Editing a minibinder against the ethyl tert-butyl ether degradation protein EthD

The target is EthD from Alphaproteobacteria: MLTRTAIYEGTVRDGRDEEFFRRVRDELEPFWRRFPGVTAVRVQRLVSKDADARPIAMILEMDFPDQAALDACLASSIRPESHAATEAVMQMFDGRFYHLVSAAHGLDVAG

The starting design is a 90-residue minibinder: GLRERAREIGWPEVFEDFLEMIEALGRLAEASGDEERLAELKAQAEEAFARYIRSLKGLSEEEKEEYARVASEMVEEFFREILERIRRRR

Computed backbone of the complex, before any changes:
Amino acid sequence: MLTRTAIYEGTVRDGRDEEFFRRVRDELEPFWRRFPGVTAVRVQRLVSKDADARPIAMILEMDFPDQAALDACLASSIRPESHAATEAVMQMFDGRFYHLVSAAHGLDVAG
Amino acid sequence: GLRERAREIGWPEVFEDFLEMIEALGRLAEASGDEERLAELKAQAEEAFARYIRSLKGLSEEEKEEYARVASEMVEEFFREILERIRRRR
């Protein structure tokens, strides 16, 4: 399983946190739900961080069964089609976002 | 490679998603080993770039035409290299 993670490094502008996350939910999540081949999407708003950690406002994670599924998603036009909506929402965000791809496996924990 | 070419011509970093898409289409084309499939994926890349360039705000029609010309050259060269690799495996 591969997970593609977008790190939104930076800060939401003065007093705009609730508006920013509302627009993410209303204007960006509809695109993310339609990404081909994705098996899970996690939209994560930071609750806390270590004092010396870099500022991160949001983490987006998307799971794919394998590299071929990830490539098919990246080759899709859905991501470019979402660019205008993304730019509009990111106007409230001072920072940048970037992507990481990781190989992932779960660990069972005693319940 | 493709990203280096984009940087040389001064394309905005917002194009990174499009460059990633083109690279992914190239990986799919090469994995197929099929020239007909490669032609389809290349056409898909060209169409996606054209739509994106037309949607850009704050650019004159002349600027859009120049971006379209350069994008076409980049996609053509990129997919030509992949085609050569497919043919050498036959």

The site is mostly helical, centred on the target's stretch from D71 to H83, with R4 joining from a strand. The binder's second helix supplies most of the starting contacts, and its third helix adds Q44 and Y52. Nothing here is measured: both the structures and the effects on binding are computed predictions.

Each candidate edits the baseline, meaning the best binder so far, and is compared with it.

Does M21->Q improve recognition of the target? No, predicted recognition worsens. M21, in the second helix, rests against target A75 and P80, while the glutamine candidate has no reliable placement. A polar amide probably suits this nonpolar patch poorly, and M21 stays.

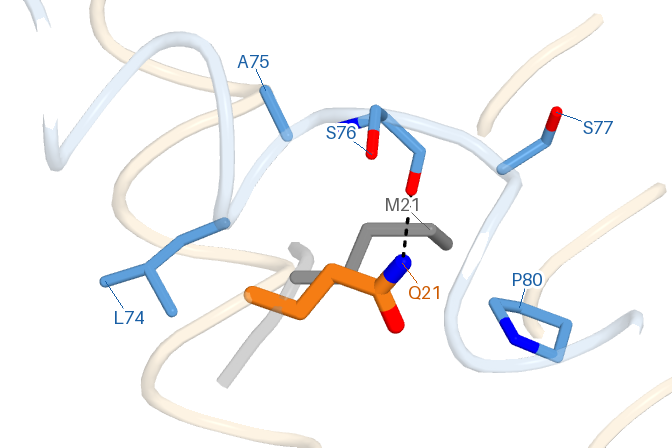
M21->Q near target A75 and P80, with the old side chain gray, the new one orange and target residues blue. Throughout, dashed lines are the polar contacts of just the one model drawn; only those that persist from model to model count as bonds in the text.

What affinity change is expected from E20->Q with R51->Y? None to speak of. Binder position 20 trades salt bridges with target R4 and R79 for a hydrogen bond to R4. In the third helix, Y51 meets target P80 and E81, where the arginine has no lasting contact. Binder A48 and Y52 also reach target P80, and binder S55 hydrogen-bonds to target H83. Gains may offset losses, and neither edit is kept.

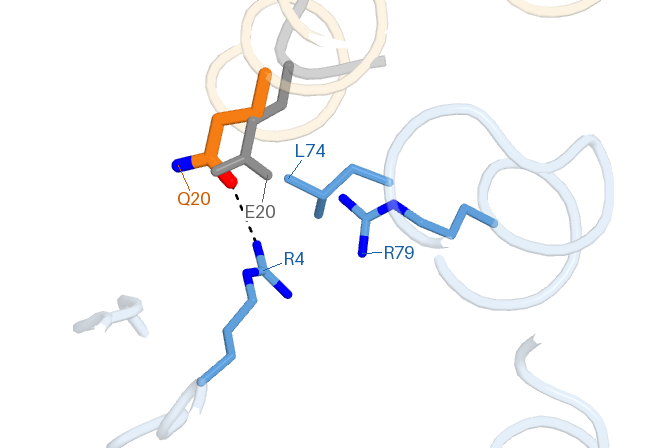
E20->Q with target R4, L74 and R79.

How does the L25->E candidate bind compared with the baseline? More weakly, the prediction says. L25, in the second helix, lies against target A75, and with glutamate no dependable complex emerges. Alanine offers a charge no partner, which may explain the loss. The edit is dropped.

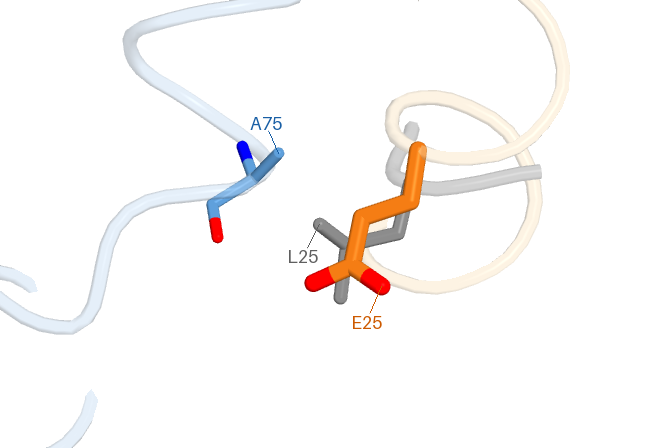
L25->E beside target A75.

With E20->R, is binding tightened or loosened? Loosened, by the look of the prediction. The binder's glutamate pairs with target R4 and R79, whereas the arginine candidate cannot be placed with confidence. Repulsion among positive charges is the likely cause, and E20 remains.

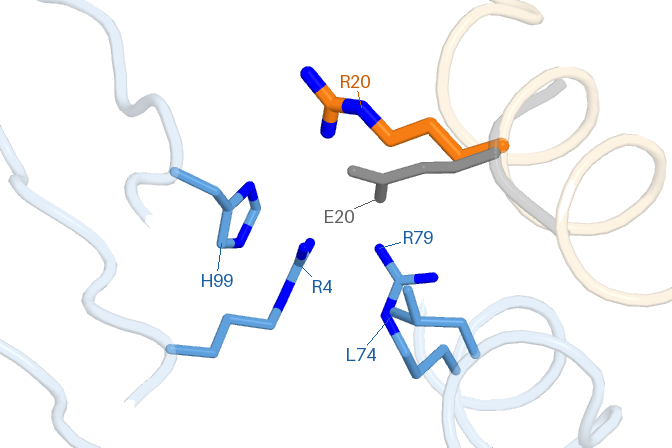
E20->R laid onto the earlier design's pose, with target R4, L74, R79 and H99.

What's the verdict on M21->F with A24->Y? Unfavourable, with weaker predicted binding. Binder M21 touches target A75 and P80, and A24, one turn along, nestles against target D71, L74 and A75. With both rings present, the binding position becomes uncertain. Crowding is plausible, though neither edit can be blamed alone, and both are discarded.

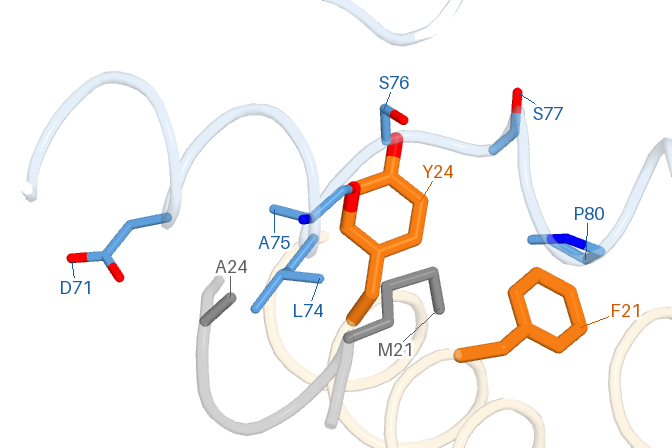
M21->F and A24->Y with target D71, L74, A75 and P80.

Does L25->A with Y52->M confer better recognition? Yes, modelled recognition improves. Binder A25 only grazes target A75, and M52 lacks the tyrosine's steady contact with target H83, while binder L28 gains contact with target A72. Less bulk may let the helices settle better, but the contacts do not clearly explain the gain or assign it to either edit. Both enter the baseline.

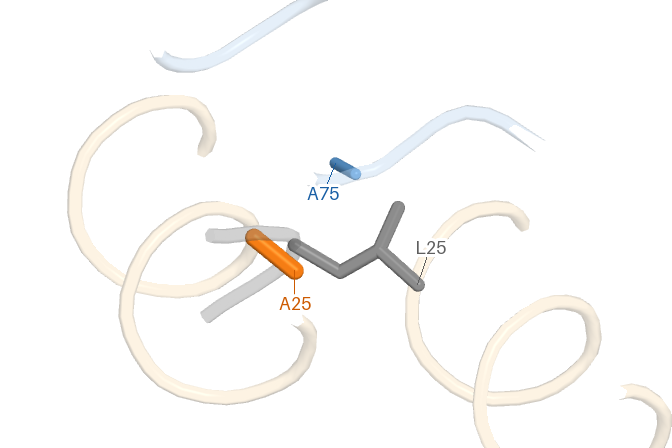
L25->A beside target A75.

What is the expected affinity change for A24->L? A large decrease. The binder's alanine fits against target D71, L74 and A75, and leucine leaves no convincing bound arrangement. There seems to be room for little more than a methyl group, so A24 stays.

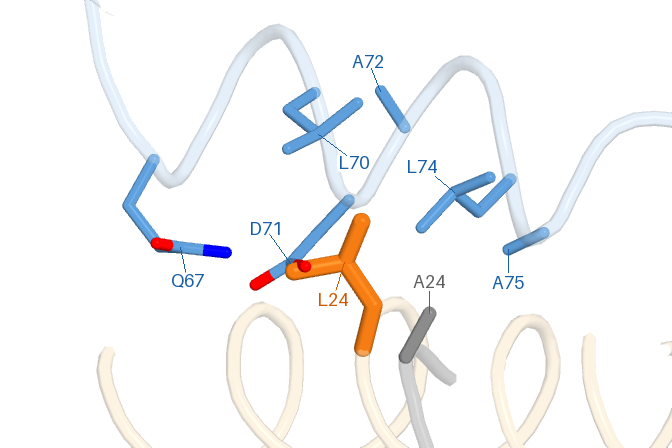
A24->L laid onto the earlier design's pose, among target D71, L74 and A75.

How does binding with R27->F compare with the baseline? It is predicted to be far weaker. R27, in the second helix, lies against target D71 and forms a salt bridge with it. The phenylalanine candidate finds no clear seat, probably because an uncharged ring cannot replace that pairing. R27 is retained.

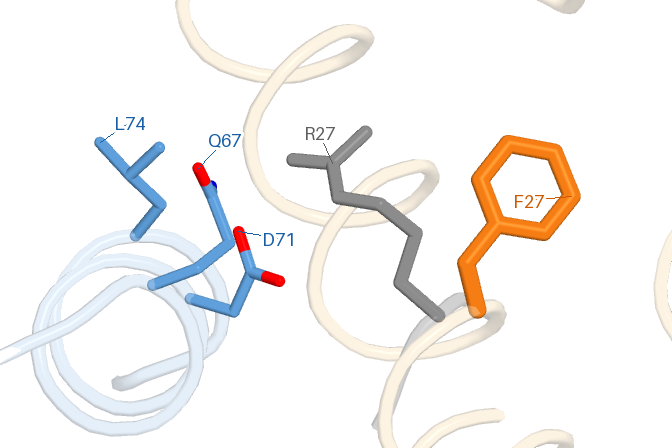
R27->F laid onto the earlier design's pose, with target Q67, D71 and L74.

Does L56->T tighten or loosen binding? It tightens it, as modelled. L56, in the loop after the third helix, has no consistent target contact, but threonine hydrogen-bonds to target H83. Binder E13 also gains a salt bridge with target R96, and binder R51 meets target P80 and E81. A small polar group may anchor this edge of the interface, and T56 joins the baseline.

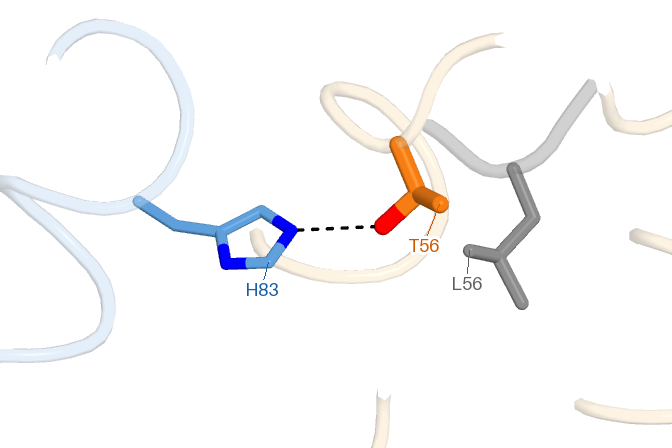
L56->T beside target H83.

What's the verdict on V14->S with E20->L? Strongly unfavourable, with much weaker computed binding. V14, in a binder loop, only brushes target H83 and E87, whereas E20 bridges target R4 and R79 and touches L74. The candidate has no trustworthy placement. Losing the charge is the likelier cause, although the edits are not separated, and neither is kept.

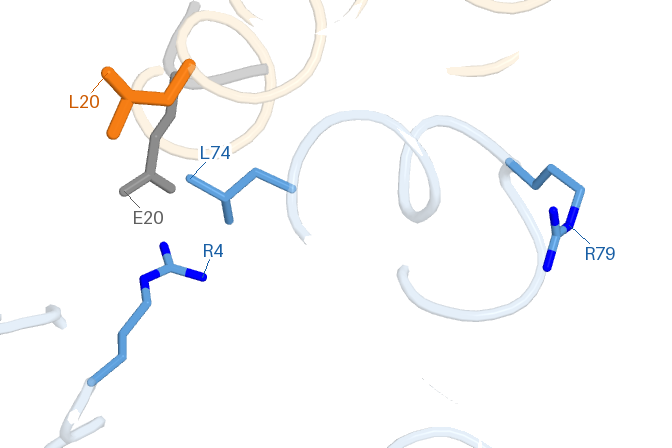
E20->L with target R4, L74 and R79.

Does M21->Q improve recognition on the present baseline? No, predicted recognition worsens sharply. Here the binder's methionine rests on target A75, and glutamine again leaves the complex unresolved. The two side chains are similar in size, so polarity is the probable problem. M21 stays.

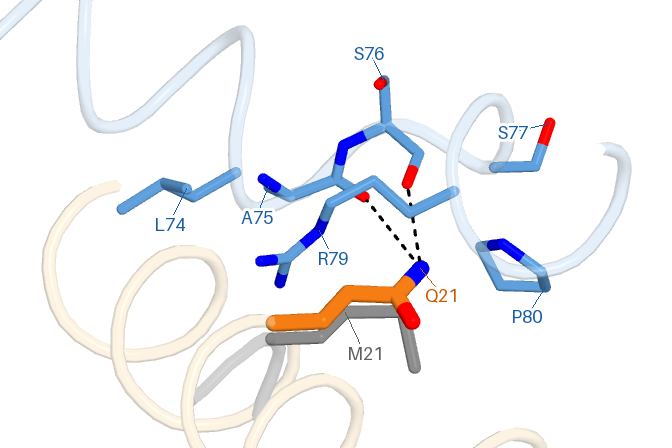
M21->Q with target L74, A75, R79 and P80.

What affinity change is expected from A24->L on this baseline? Again a large decrease. The close fit of binder A24 against target D71, L74 and A75 gives way to an uncertain placement. The distant threonine apparently creates no extra room here, and the edit is dropped.

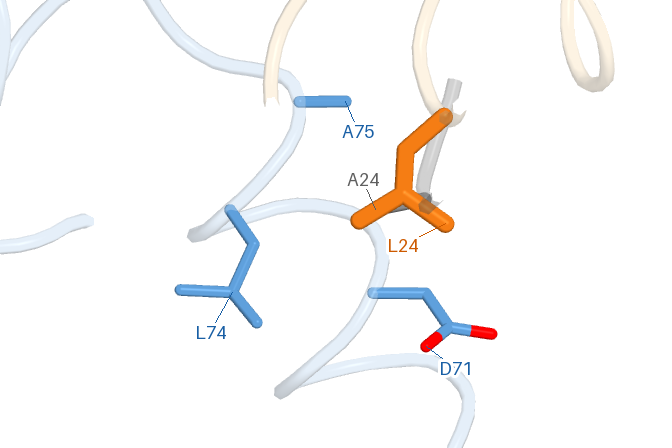
A24->L with target D71, L74 and A75.

How does the M52->S candidate bind relative to the baseline? More weakly, in the prediction. In this baseline M52 lies against target P80 and H83. Serine merely skims H83, and binder R51 loses its contact with target P80. Serine is probably too short to cover this surface, so M52 remains.

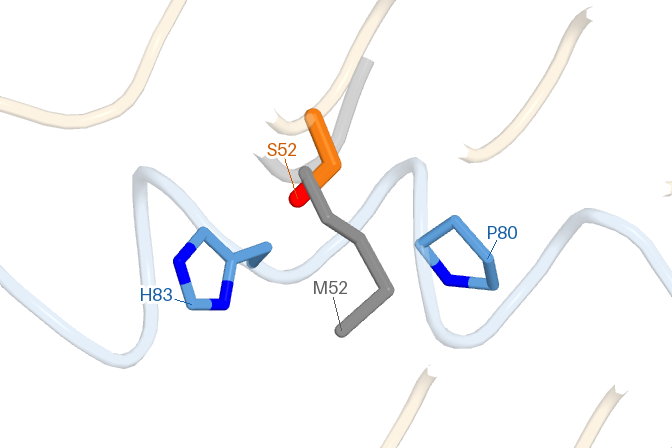
M52->S with target P80 and H83.

With S55->R, is binding tightened or loosened? Greatly loosened, as computed. S55, in the third helix, sits against target A84, but arginine finds no lasting partner. Binder E13 loses its salt bridge with target R96, and binder R51 leaves target P80 and E81. The long, charged side chain may push this end of the interface apart. S55 is kept.

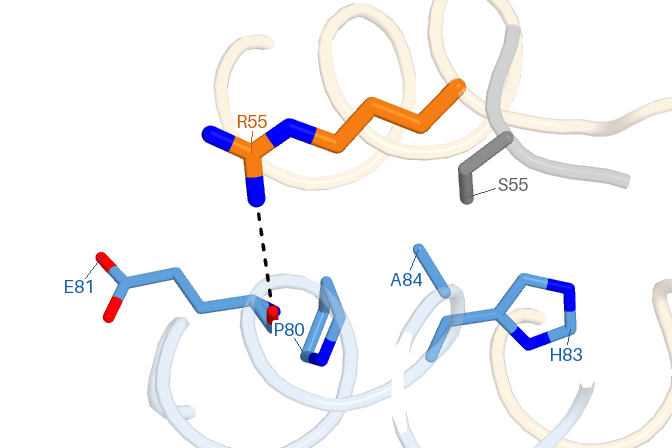
S55->R with target P80, E81, H83 and A84.

What's the verdict on L28->V? Favourable: predicted binding improves. L28, in the second helix, touches target D71 and A72, while valine touches only D71. The contacts alone do not explain the gain, though a shorter nonpolar side chain may fit more easily. V28 goes into the baseline.

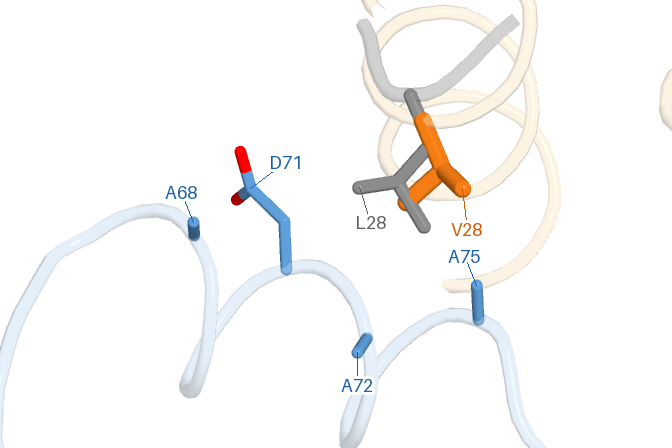
L28->V with target A68, D71, A72 and A75.

Does M52->H confer better recognition? No, modelled recognition is far worse. Histidine keeps the contact with target H83 but loses P80. Binder D17, Q44 and A48 respectively lose packing on target R79, a hydrogen bond to the target A75 backbone and contact with target P80, while binder M21 gains target S76. The polar ring may shift the whole binder, and the edit is discarded.

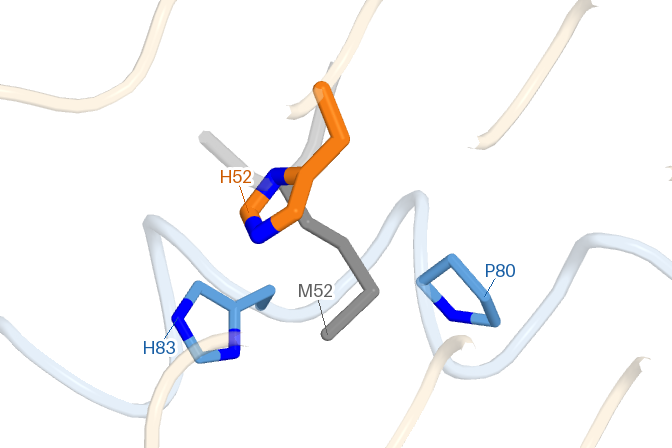
M52->H with target P80 and H83.

What is the expected affinity change for R51->V? A large decrease. The arginine spans target P80 and E81, while valine reaches only P80. Binder V14, D17 and F18 gain contacts with target H83, F97 and I78 respectively, but D17 comes away from target R79, and both D17 and binder E20 lose their salt bridges to it. This suggests a shift in which new packing fails to repay lost charge pairs. R51 stays.

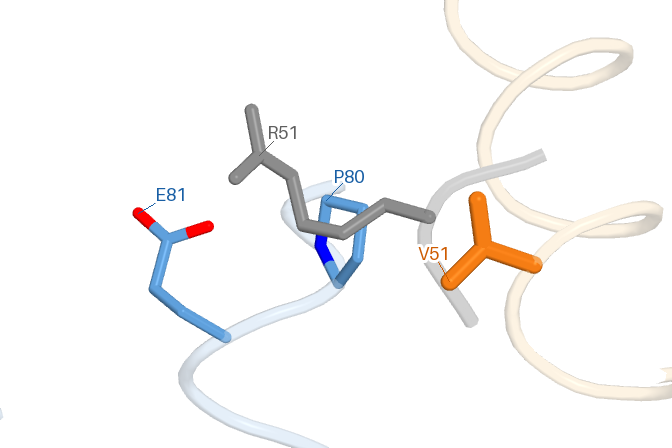
R51->V with target P80 and E81.

How does the A24->M candidate compare with the baseline? It is predicted to bind far more weakly. Replacing the alanine that faces target D71, L74 and A75 leaves no credible complex. Even a flexible side chain seems too large here, and A24 remains.

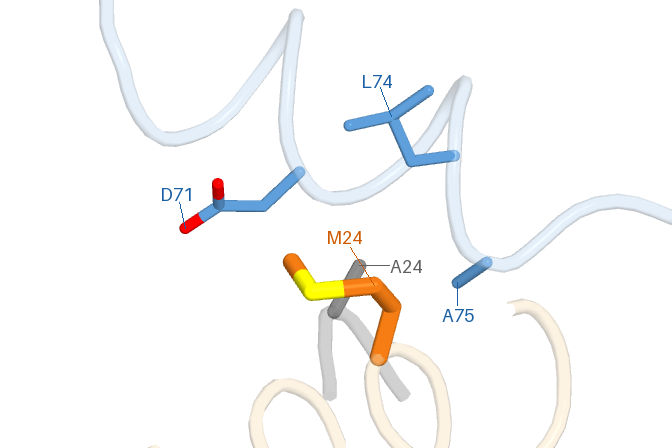
A24->M with target D71, L74 and A75.

On this baseline, does E20->R tighten or loosen binding? It loosens it greatly, according to the prediction. Binder E20 pairs with target R4 and R79 and lies against L74, and with arginine the binder again has no settled position. Like charges probably repel, and the edit is dropped.

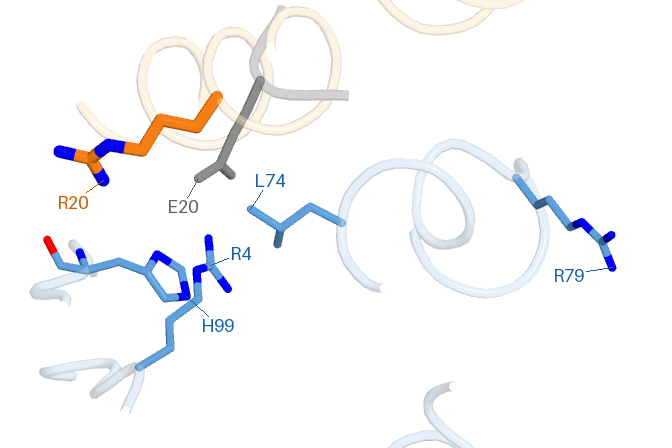
E20->R with target R4, L74, R79 and H99.

The best design overall carries L25->A, L28->V, Y52->M and L56->T. It is predicted to bind far better than the starting design, with a confidently modelled interface.

Its sequence is: GLRERAREIGWPEVFEDFLEMIEAAGRVAEASGDEERLAELKAQAEEAFARMIRSTKGLSEEEKEEYARVASEMVEEFFREILERIRRRR

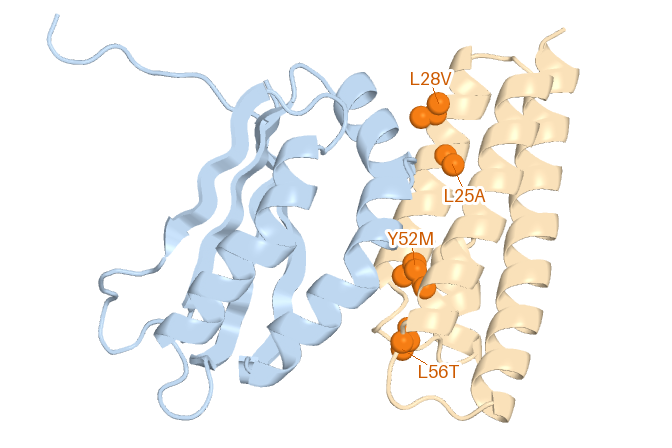
The whole final complex, with the target pale blue, the binder pale orange and side chains that differ from the start as orange spheres.

Against EthD, the predictions favour a close-fitting helix with a nonpolar centre flanked by charge pairs. Acidic D17 and E20 on the binder engage target R79, with E20 also reaching target R4, and the binder's basic R27 pairs with target D71. Between them, the surface around target A75 suits nonpolar M21 and a very small residue at binder position 24. Compact V28 is favoured too, as is A25, although that edit is only tested together with Y52->M.

Along the binder's third helix and the following loop, the predictions favour long side chains at 51 and 52 over target P80, E81 and H83, small S55 against target A84, and a hydrogen-bonding T56 beside target H83. Binder Q44 and A48 add contacts but, like D17, are never edited. The changes they warn against are extra bulk at binder position 24, a polar residue at 21, an acid at 25, a positive charge at 20 or 55, loss of the charge at 27, and short or polar replacements such as valine at 51 and serine or histidine at 52.